The surface that the nanobody covered on its target, a putative VRR-NUC domain-containing protein from a viral metagenome, spanned a β-strand, parts of two helices and nearby loops. It mixed aromatic and aliphatic side chains with acidic and basic ones. Every statement about binding here rests on computed structures and outcomes, with nothing measured experimentally.

Target sequence: MRGEAVNEAEFTTLVIEMAKTFGWLVHHQRPGRMADGRWRSSIQGHKGFPDLVLVHPQKYKLYFVELKSETGKLSTEQEYWRDAICVSLPYRWAIWRPSDLDEIEEVLRNG

Starting nanobody sequence: QVQLQESGGGLVQAGGSLRLSCAASGNINVRSDMGWYRQAPGKEREFVAAIYRDGSTDYADSVKGRFTISRDNAKNTVYLQMNSLKPEDTAVYYCASWVSPYWGQGTQVTVSS

Predicted starting complex, target first:
């Protein structure tokens, strides 16, 4: 039986593969193993940045995408990034869950 | 194409109530994560309320206990019930879709003393 983290990882792979199929460049920062043995992202700046940046070079579209399981919640840091991006760049911040798949496909296909 | 249309704004006395509606069309499905923002004159847009796919909700501190976000999936519409309105709630209120990113054009709410 799979837990929430496994569901989110499987969903992430599906979204990345779908985006590539429809011609999007995909940036996904994955955690790395640190010198202290823990897994975390190597970042400079504020926590909570969206999981993916998607850029379609022919359609000239860009999205910052947060990926969540069906029940995953935004952290306070992620909410701050959501609001800042939504206010500054309307139409550029998204949150996607597995049950949004039909809408996600339409966004990525029509771009 | 217009995919979110806010309505229900207007002039109301302090202490009164209004119910805003946000009708969605196109590929926007309101059972997905949706939100409300507002912008008062001379201020930045600010978060007001969210309703998530699982039905859970979240509110800005300034509106907790007074505002309630809800939706009707059959009508593809999100609502913002605003009770105990104060003059500082005066703003243009915007509905936002986050799955198919889009914003409505907004509806004006004016609260007089």
């Amino acid at each position: 039986m799979r837990g929430e983290a496994v569901n989110e990882a499987e969903f992430t792979t599906l979204v990345i593969e779908m985006a590539k199929t429809f011609g999007w460049l995909v940036h996904h920062q994955r955690p790395g193993r640190m010198a202290d043995g823990r897994w975390r992202s190597s970042i400079q700046g504020h926590k909570g940045f969206p999981d993916l940046v998607l850029v379609h070079p022919q359609k000239y579209k860009l999205y910052f995408v947060e990926l969540k399981s069906e029940t995953g919640k935004l952290s306070t840091e992620q909410e701050y990034w959501r609001d800042a991006i939504c206010v500054s760049l309307p139409y550029r911040w998204a949150i996607w869950r597995p049950s949004d798949l039909d809408e996600i496909e339409e966004v990525l296909r029509n771009g | 194409q217009v995919q979110l249309q806010e309505s229900g704004g207007g002039l109301v006395q302090a202490g009164g109530s209004l119910r805003l509606s946000c009708a969605a069309s196109g590929n926007i499905n309101v059972r997905s994560d949706m939100g409300w923002y507002r912008q008062a004159p001379g201020k930045e847009r600010e978060f007001v309320a969210a309703i998530y796919r699982d039905g859970s909700t979240d509110y800005a501190d300034s509106v907790k206990g007074r505002f309630t976000i809800s939706r009707d999936n059959a009508k593809n519409t999100v609502y913002l019930q605003m009770n105990s309105l104060k003059p500082e709630d005066t703003a243009v209120y915007y509905c936002a879709s986050w799955v198919s990113p889009y914003w409505g054009q907004g509806t004006q709410v004016t609260v007089s003393s």

Residues were numbered sequentially along each chain, without an antibody numbering scheme. Each variant carried one new binder mutation and was compared with its parent, the best design up to that point.

## Variant 1

With leucine in place of Ser56 in CDR2, the binder was predicted to bind the target less strongly. The serine had formed a hydrogen bond with target Lys73, whereas leucine only rested against that residue. Nonpolar contact seemed a poor substitute for a polar partner to the lysine.

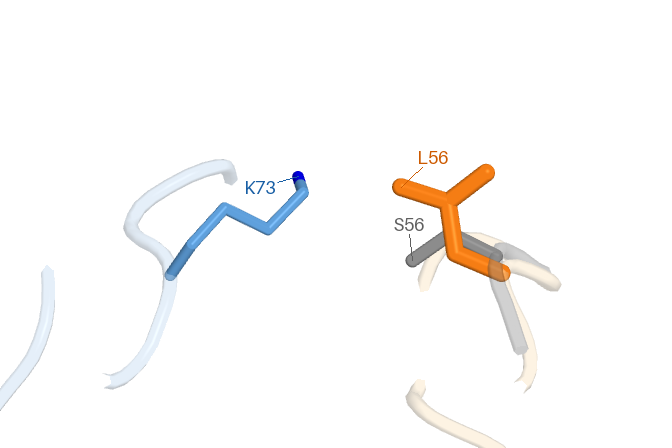
Leucine in place of binder Ser56 beside target Lys73, with the old side chain gray, the new one orange and target residues blue. Each close-up shows one of several predicted models, with close polar atoms joined by dashes; some don't hold up in repeat predictions, and the text doesn't count them.

## Variant 2

Asparagine in place of Pro101 in CDR3 decreased predicted affinity relative to the parent. Proline had lain against target Tyr63, Tyr91 and Ala94. Asparagine kept both tyrosines, exchanged Ala94 for Arg92 and hydrogen-bonded to the Tyr91 backbone, while binder Asn27 gained a hydrogen bond to target Glu106. These additions apparently did not compensate for a rigid, nonpolar ring suited to the aromatic patch.

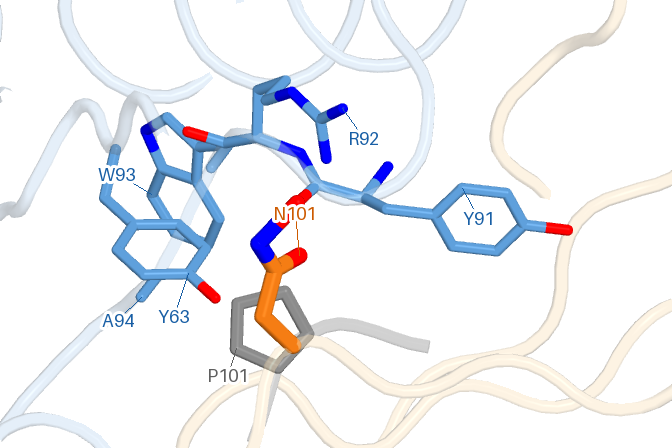
Asparagine in place of binder Pro101, with target Tyr63, Tyr91, Arg92 and Ala94.

## Variant 3

In the variant with leucine in place of Trp98 in CDR3, the modelled interaction was weakened. Leucine retained the backbone-to-backbone hydrogen bond with target Ile95 but lost the tryptophan's packing against Arg82, Trp93 and Ile95, probably because it was too small to span them.

Elsewhere, binder Arg45 gained contacts with target Pro90 and Tyr91. Binder Ser32 and Tyr37 lost their hydrogen bonds to target Asp100 and Asp83, respectively, and binder Pro101 left target Tyr91.

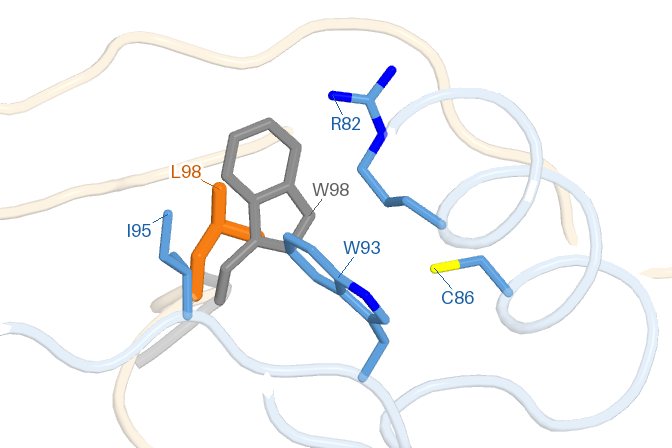
Leucine in place of binder Trp98, with target Arg82, Trp93 and Ile95.

## Variant 4

Isoleucine in place of Ser56 gave a looser predicted binder than the parent. The hydrogen bond to target Lys73 disappeared, and the branched side chain made only marginal contact with it. As with leucine, the missing hydroxyl was the likely cause.

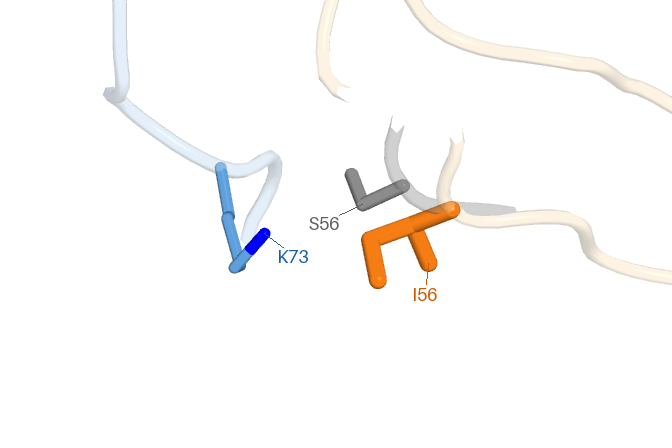
Isoleucine in place of binder Ser56, with target Lys73.

## Variant 5

Lysine in place of Val99 in CDR3 rendered the binder far less sticky toward the target in the prediction. Valine had made a backbone hydrogen bond to target Trp96 and nestled against Trp96 and Asp100. The variant could not be placed reliably on the target, so its contacts were unknown. A long, charged side chain may have fitted badly here despite the nearby acid.

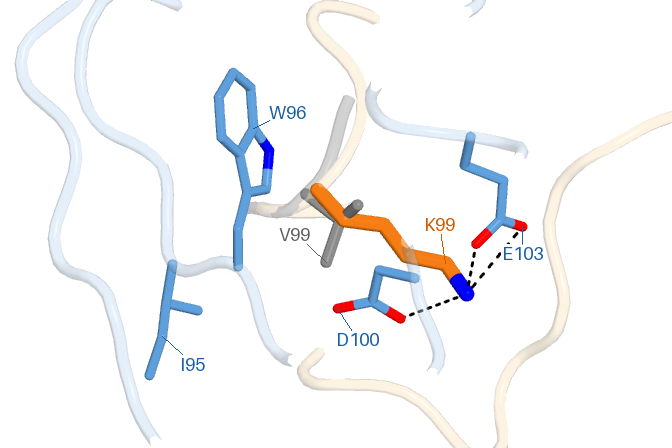
Lysine in place of binder Val99, with target Trp96, Asp100 and Glu103.

## Variant 6

Given asparagine in place of Ser32 in CDR1, the binder was expected to bind less strongly. Serine had hydrogen-bonded to target Asp100, and the longer amide bonded to Glu103 instead. Binder Asn27 also gained a hydrogen bond to target Glu106. The result suggested that the short link to Asp100 was worth more than these replacements.

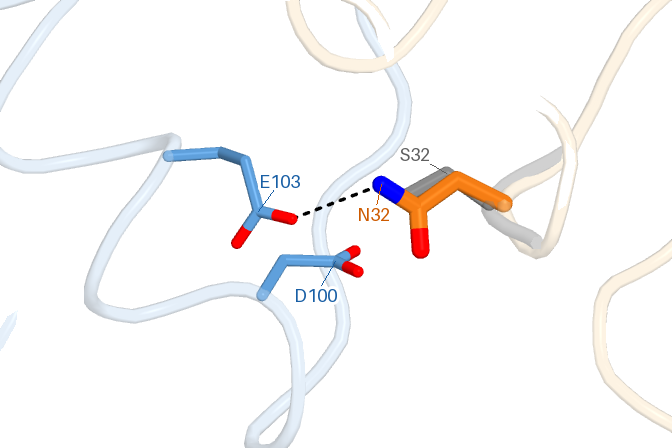
Asparagine in place of binder Ser32, with target Asp100 and Glu103.

## Variant 7

For serine in place of Asp33 in CDR1, computed affinity fell far below that of the parent. Aspartate had touched target Ile95 and formed a salt bridge with Arg97. No dependable model of the complex emerged, but a short, neutral serine could not have supplied that charge pairing.

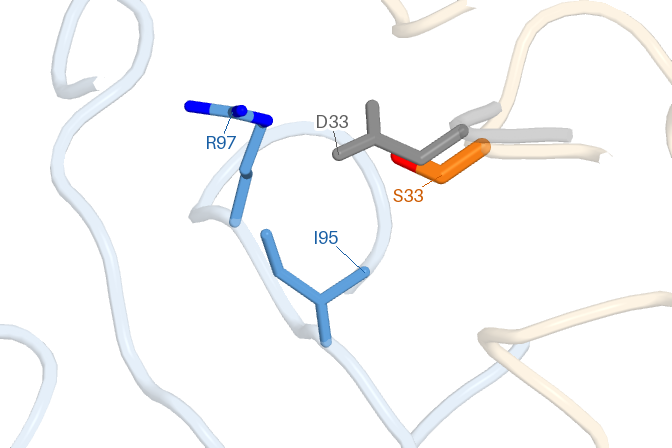
Serine in place of binder Asp33, with target Ile95 and Arg97.

## Variant 8

With lysine in place of Asn29 in CDR1, the predicted interaction was strengthened. Asparagine had only grazed target Glu103. Lysine packed against it, and binder Arg31 gained a salt bridge to the same glutamate. Added positive charge plausibly suited this acidic helix, although the new salt bridge belonged to the neighboring arginine. This variant became the parent.

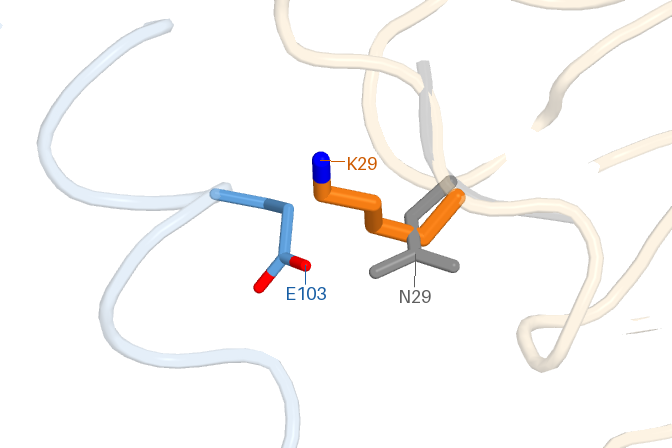
Lysine in place of binder Asn29, with target Glu103.

## Variant 9

Lysine in place of Tyr102 in CDR3 yielded a tighter predicted binder than the parent. Both the tyrosine in that parent and the new lysine made scant contact with target Tyr91, so local contacts did not explain the gain.

Nearby, binder Ser100 gained a hydrogen bond to target Glu103 and binder Pro101 met target Trp93, while binder Lys29 and Arg31 lost their contacts with Glu103. The benefit may have been indirect, through a repositioned CDR3. The new parent carried both Lys29 and Lys102.

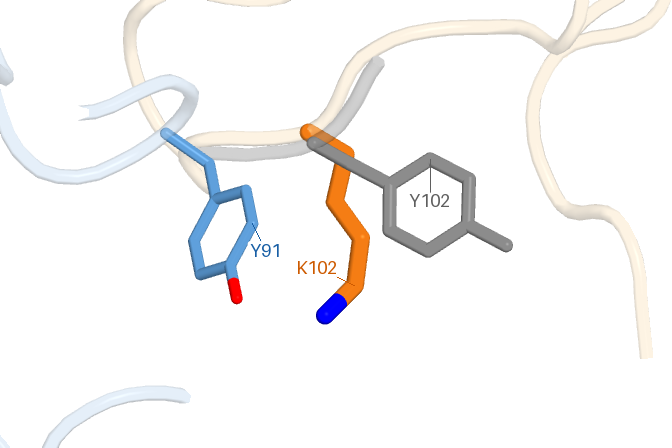
Lysine in place of binder Tyr102, with target Tyr91.

## Variant 10

Threonine in place of Ser100 in CDR3 left the binder about as sticky as before in the prediction. The serine's hydrogen bond to target Glu103 gave way to packing against Val107. A polar contact seemed to have been traded evenly for a small nonpolar one, and the parent was retained.

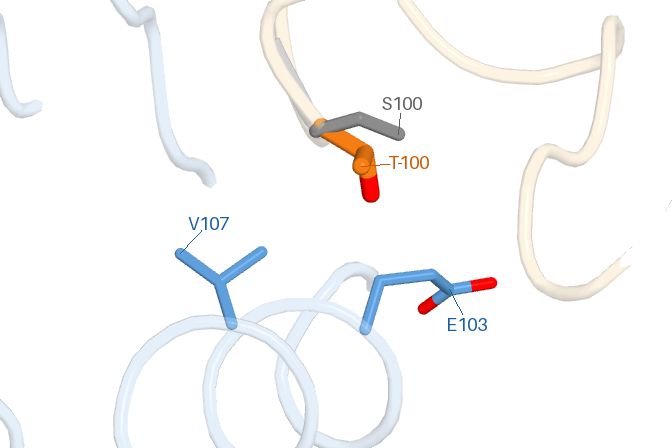
Threonine in place of binder Ser100, with target Glu103 and Val107.

## Variant 11

Carrying tyrosine in place of Val99, the binder was predicted to bind far less strongly. The backbone hydrogen bond to target Trp96 and the contacts with Asp100 and Glu103 survived, but packing against Trp96 did not. Binder Ser100 also lost its bond to target Glu103, and binder Pro101 left target Trp93 and Ala94. The bulky ring probably displaced this stretch of CDR3.

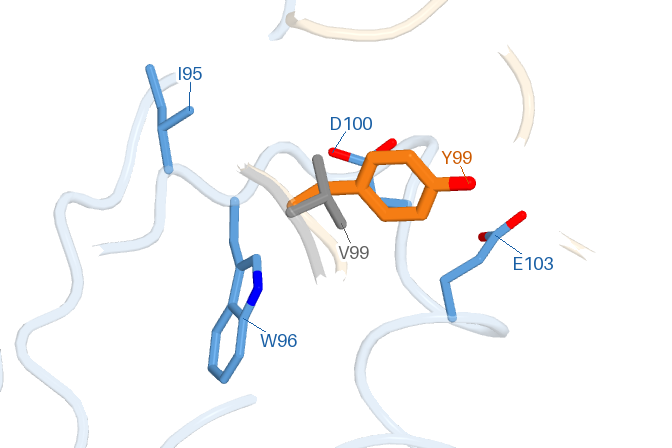
Tyrosine in place of binder Val99, with target Trp96, Asp100 and Glu103.

## Variant 12

Glycine in place of Asp33 sharply decreased expected affinity. As with serine, the binder's position on the target was too uncertain to interpret. Glycine had no side chain to meet target Ile95 or pair with Arg97, which again pointed to a need for the carboxylate.

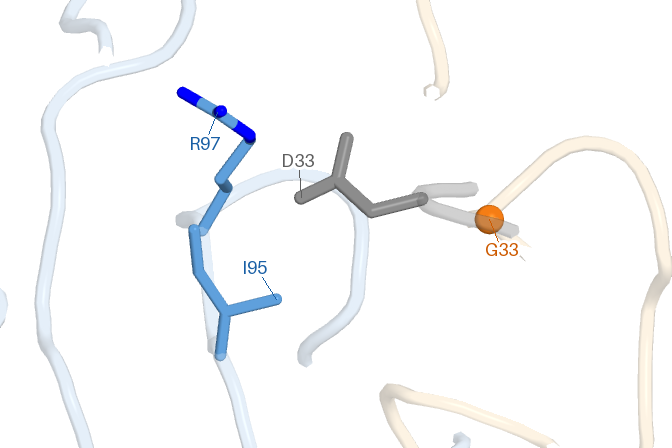
Glycine in place of binder Asp33, with target Ile95 and Arg97.

## Variant 13

In the variant with asparagine in place of Asp58 in CDR2, the computed interaction was essentially preserved. Aspartate had sat near the like charge of target Glu79. The neutral amide hydrogen-bonded to that glutamate, as did binder Tyr52. These seemingly favorable contacts left the lack of improvement unexplained, and the mutation was not carried forward.

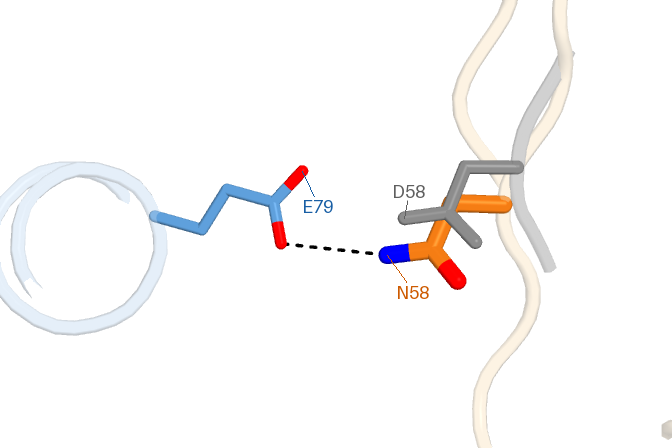
Asparagine in place of binder Asp58, with target Glu79.

## Variant 14

Tyrosine in place of Asp58 produced a looser binder than the parent in the model. The ring lay against target Glu79, removing the like-charge pairing, and binder Tyr52 again bonded to that residue. However, binder Ser100 lost its bond to target Glu103, and binder Pro101 parted from target Trp93. Since asparagine had been tolerated, bulk was a likelier cause than loss of charge.

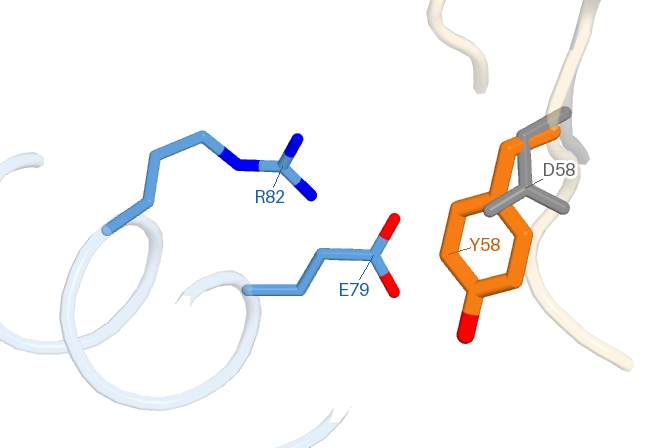
Tyrosine in place of binder Asp58, with target Glu79 and Arg82.

## Variant 15

Isoleucine in place of Val99 made the binder less sticky in the prediction. It kept the backbone hydrogen bond to target Trp96 and the packing against Trp96 and Asp100, but no longer met Glu103. Binder Ser32 and Ser100 lost their hydrogen bonds to target Asp100 and Glu103, respectively. Together with lysine and tyrosine, this suggested little room beyond valine, even for one extra carbon.

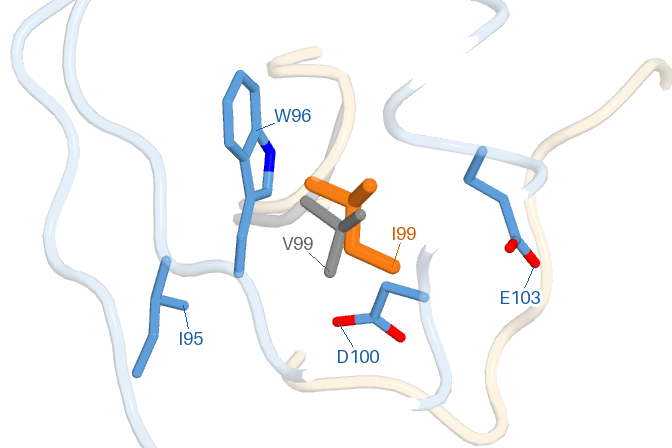
Isoleucine in place of binder Val99, with target Trp96, Asp100 and Glu103.

## Variant 16

With tyrosine in place of Ser100, the binder was expected to hold the target less strongly. The ring reached target Glu106 and Val107, but the hydrogen bond to Glu103 was lost, as was the contact of binder Pro101 with target Trp93. Threonine had given up the same hydrogen bond without penalty, so the size or shape of the ring was the more probable problem.

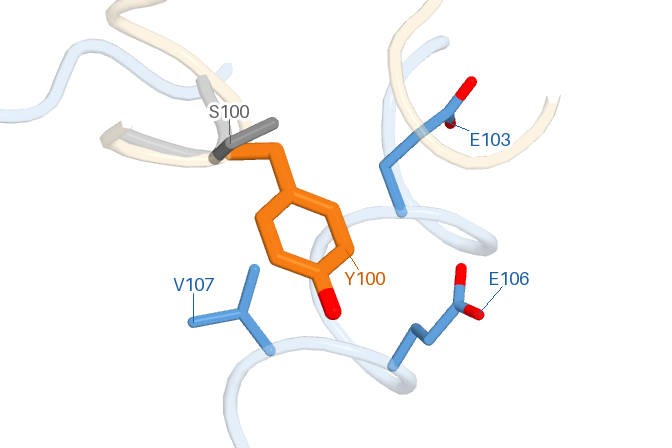
Tyrosine in place of binder Ser100, with target Glu103, Glu106 and Val107.

## Variant 17

For glycine in place of Ser100, predicted affinity roughly matched that of the parent. Glycine only skimmed target Glu103 and Val107, implying that the serine's hydrogen bond to Glu103 had contributed little overall. The parent was kept.

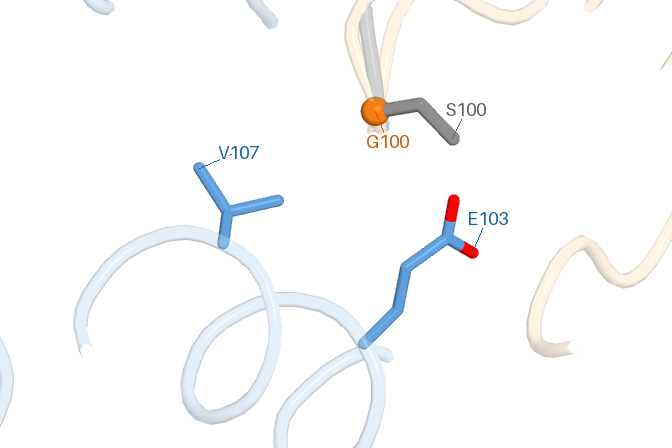
Glycine in place of binder Ser100, with target Glu103 and Val107.

## Variant 18

With tyrosine in place of Asp33, the modelled interaction was greatly weakened. Tyrosine packed against target Leu74, Trp93 and Ile95 and hydrogen-bonded to Arg82, but the salt bridge to Arg97 was gone. Binder Arg53, Ser100 and Pro101 also lost contacts with target Arg97, Glu103 and Trp93, respectively. All three replacements for Asp33 had removed its charge, and extra packing apparently could not make up for that.

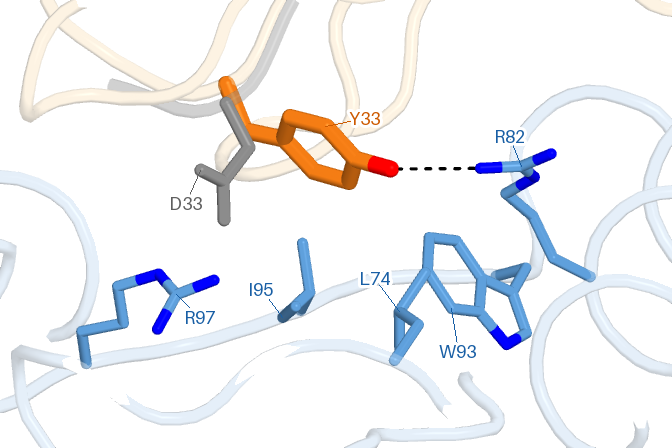
Tyrosine in place of binder Asp33, with target Leu74, Arg82, Trp93, Ile95 and Arg97.

## Variant 19

Isoleucine in place of Ser100 gave a tighter predicted binder than the parent. It exchanged the hydrogen bond to target Glu103 for packing against both Glu103 and Val107, although binder Pro101 lost contact with target Trp93. A medium-sized aliphatic side chain plausibly covered this helix face better than glycine, serine or threonine, without the bulk of tyrosine. The mutation was retained.

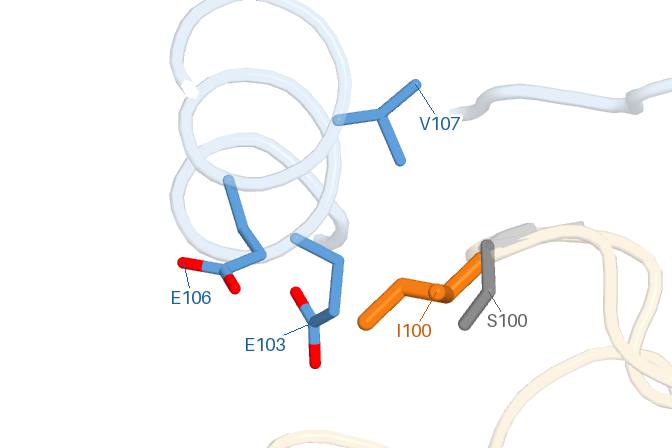
Isoleucine in place of binder Ser100, with target Glu103, Glu106 and Val107.

## The resulting design

The best design overall carried lysine in place of Asn29, isoleucine in place of Ser100 and lysine in place of Tyr102. It was predicted to bind far better than the starting nanobody, and its interface was modelled with confidence.

Final nanobody sequence: QVQLQESGGGLVQAGGSLRLSCAASGNIKVRSDMGWYRQAPGKEREFVAAIYRDGSTDYADSVKGRFTISRDNAKNTVYLQMNSLKPEDTAVYYCASWVIPKWGQGTQVTVSS

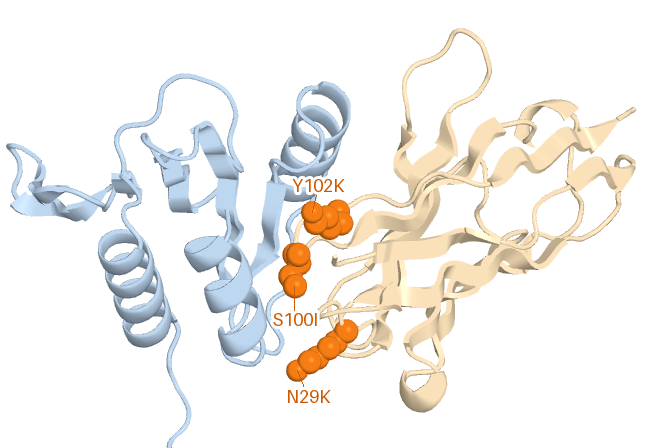
The final complex, with the target pale blue, the binder pale orange and side chains that differ from the start as orange spheres.

## What the predictions favored

The predictions favored a binder with aspartate at position 33, paired with target Arg97, and a closely fitted CDR3 along the target strand. That loop did best with a large aromatic Trp98 against target Arg82 and Trp93, a compact Val99 beside target Trp96, an aliphatic Ile100 on target Glu103 and Val107, and a rigid Pro101 against target Tyr63, Tyr91 and Ala94.

Serine was preferred at binder positions 32 and 56, bonding to target Asp100 and Lys73, respectively. Lysine helped at binder positions 29 and 102, although neither made a substantial contact in the final model. Binder Tyr37, Phe47, Tyr52, Arg53, Asp54 and Trp103 also lined the interface but were never varied.

The changes disfavored in the binder were neutral residues at position 33, side chains larger than valine at 99, leucine at 98, asparagine at 32 or 101, aliphatic residues at 56, and tyrosine at 58 or 100.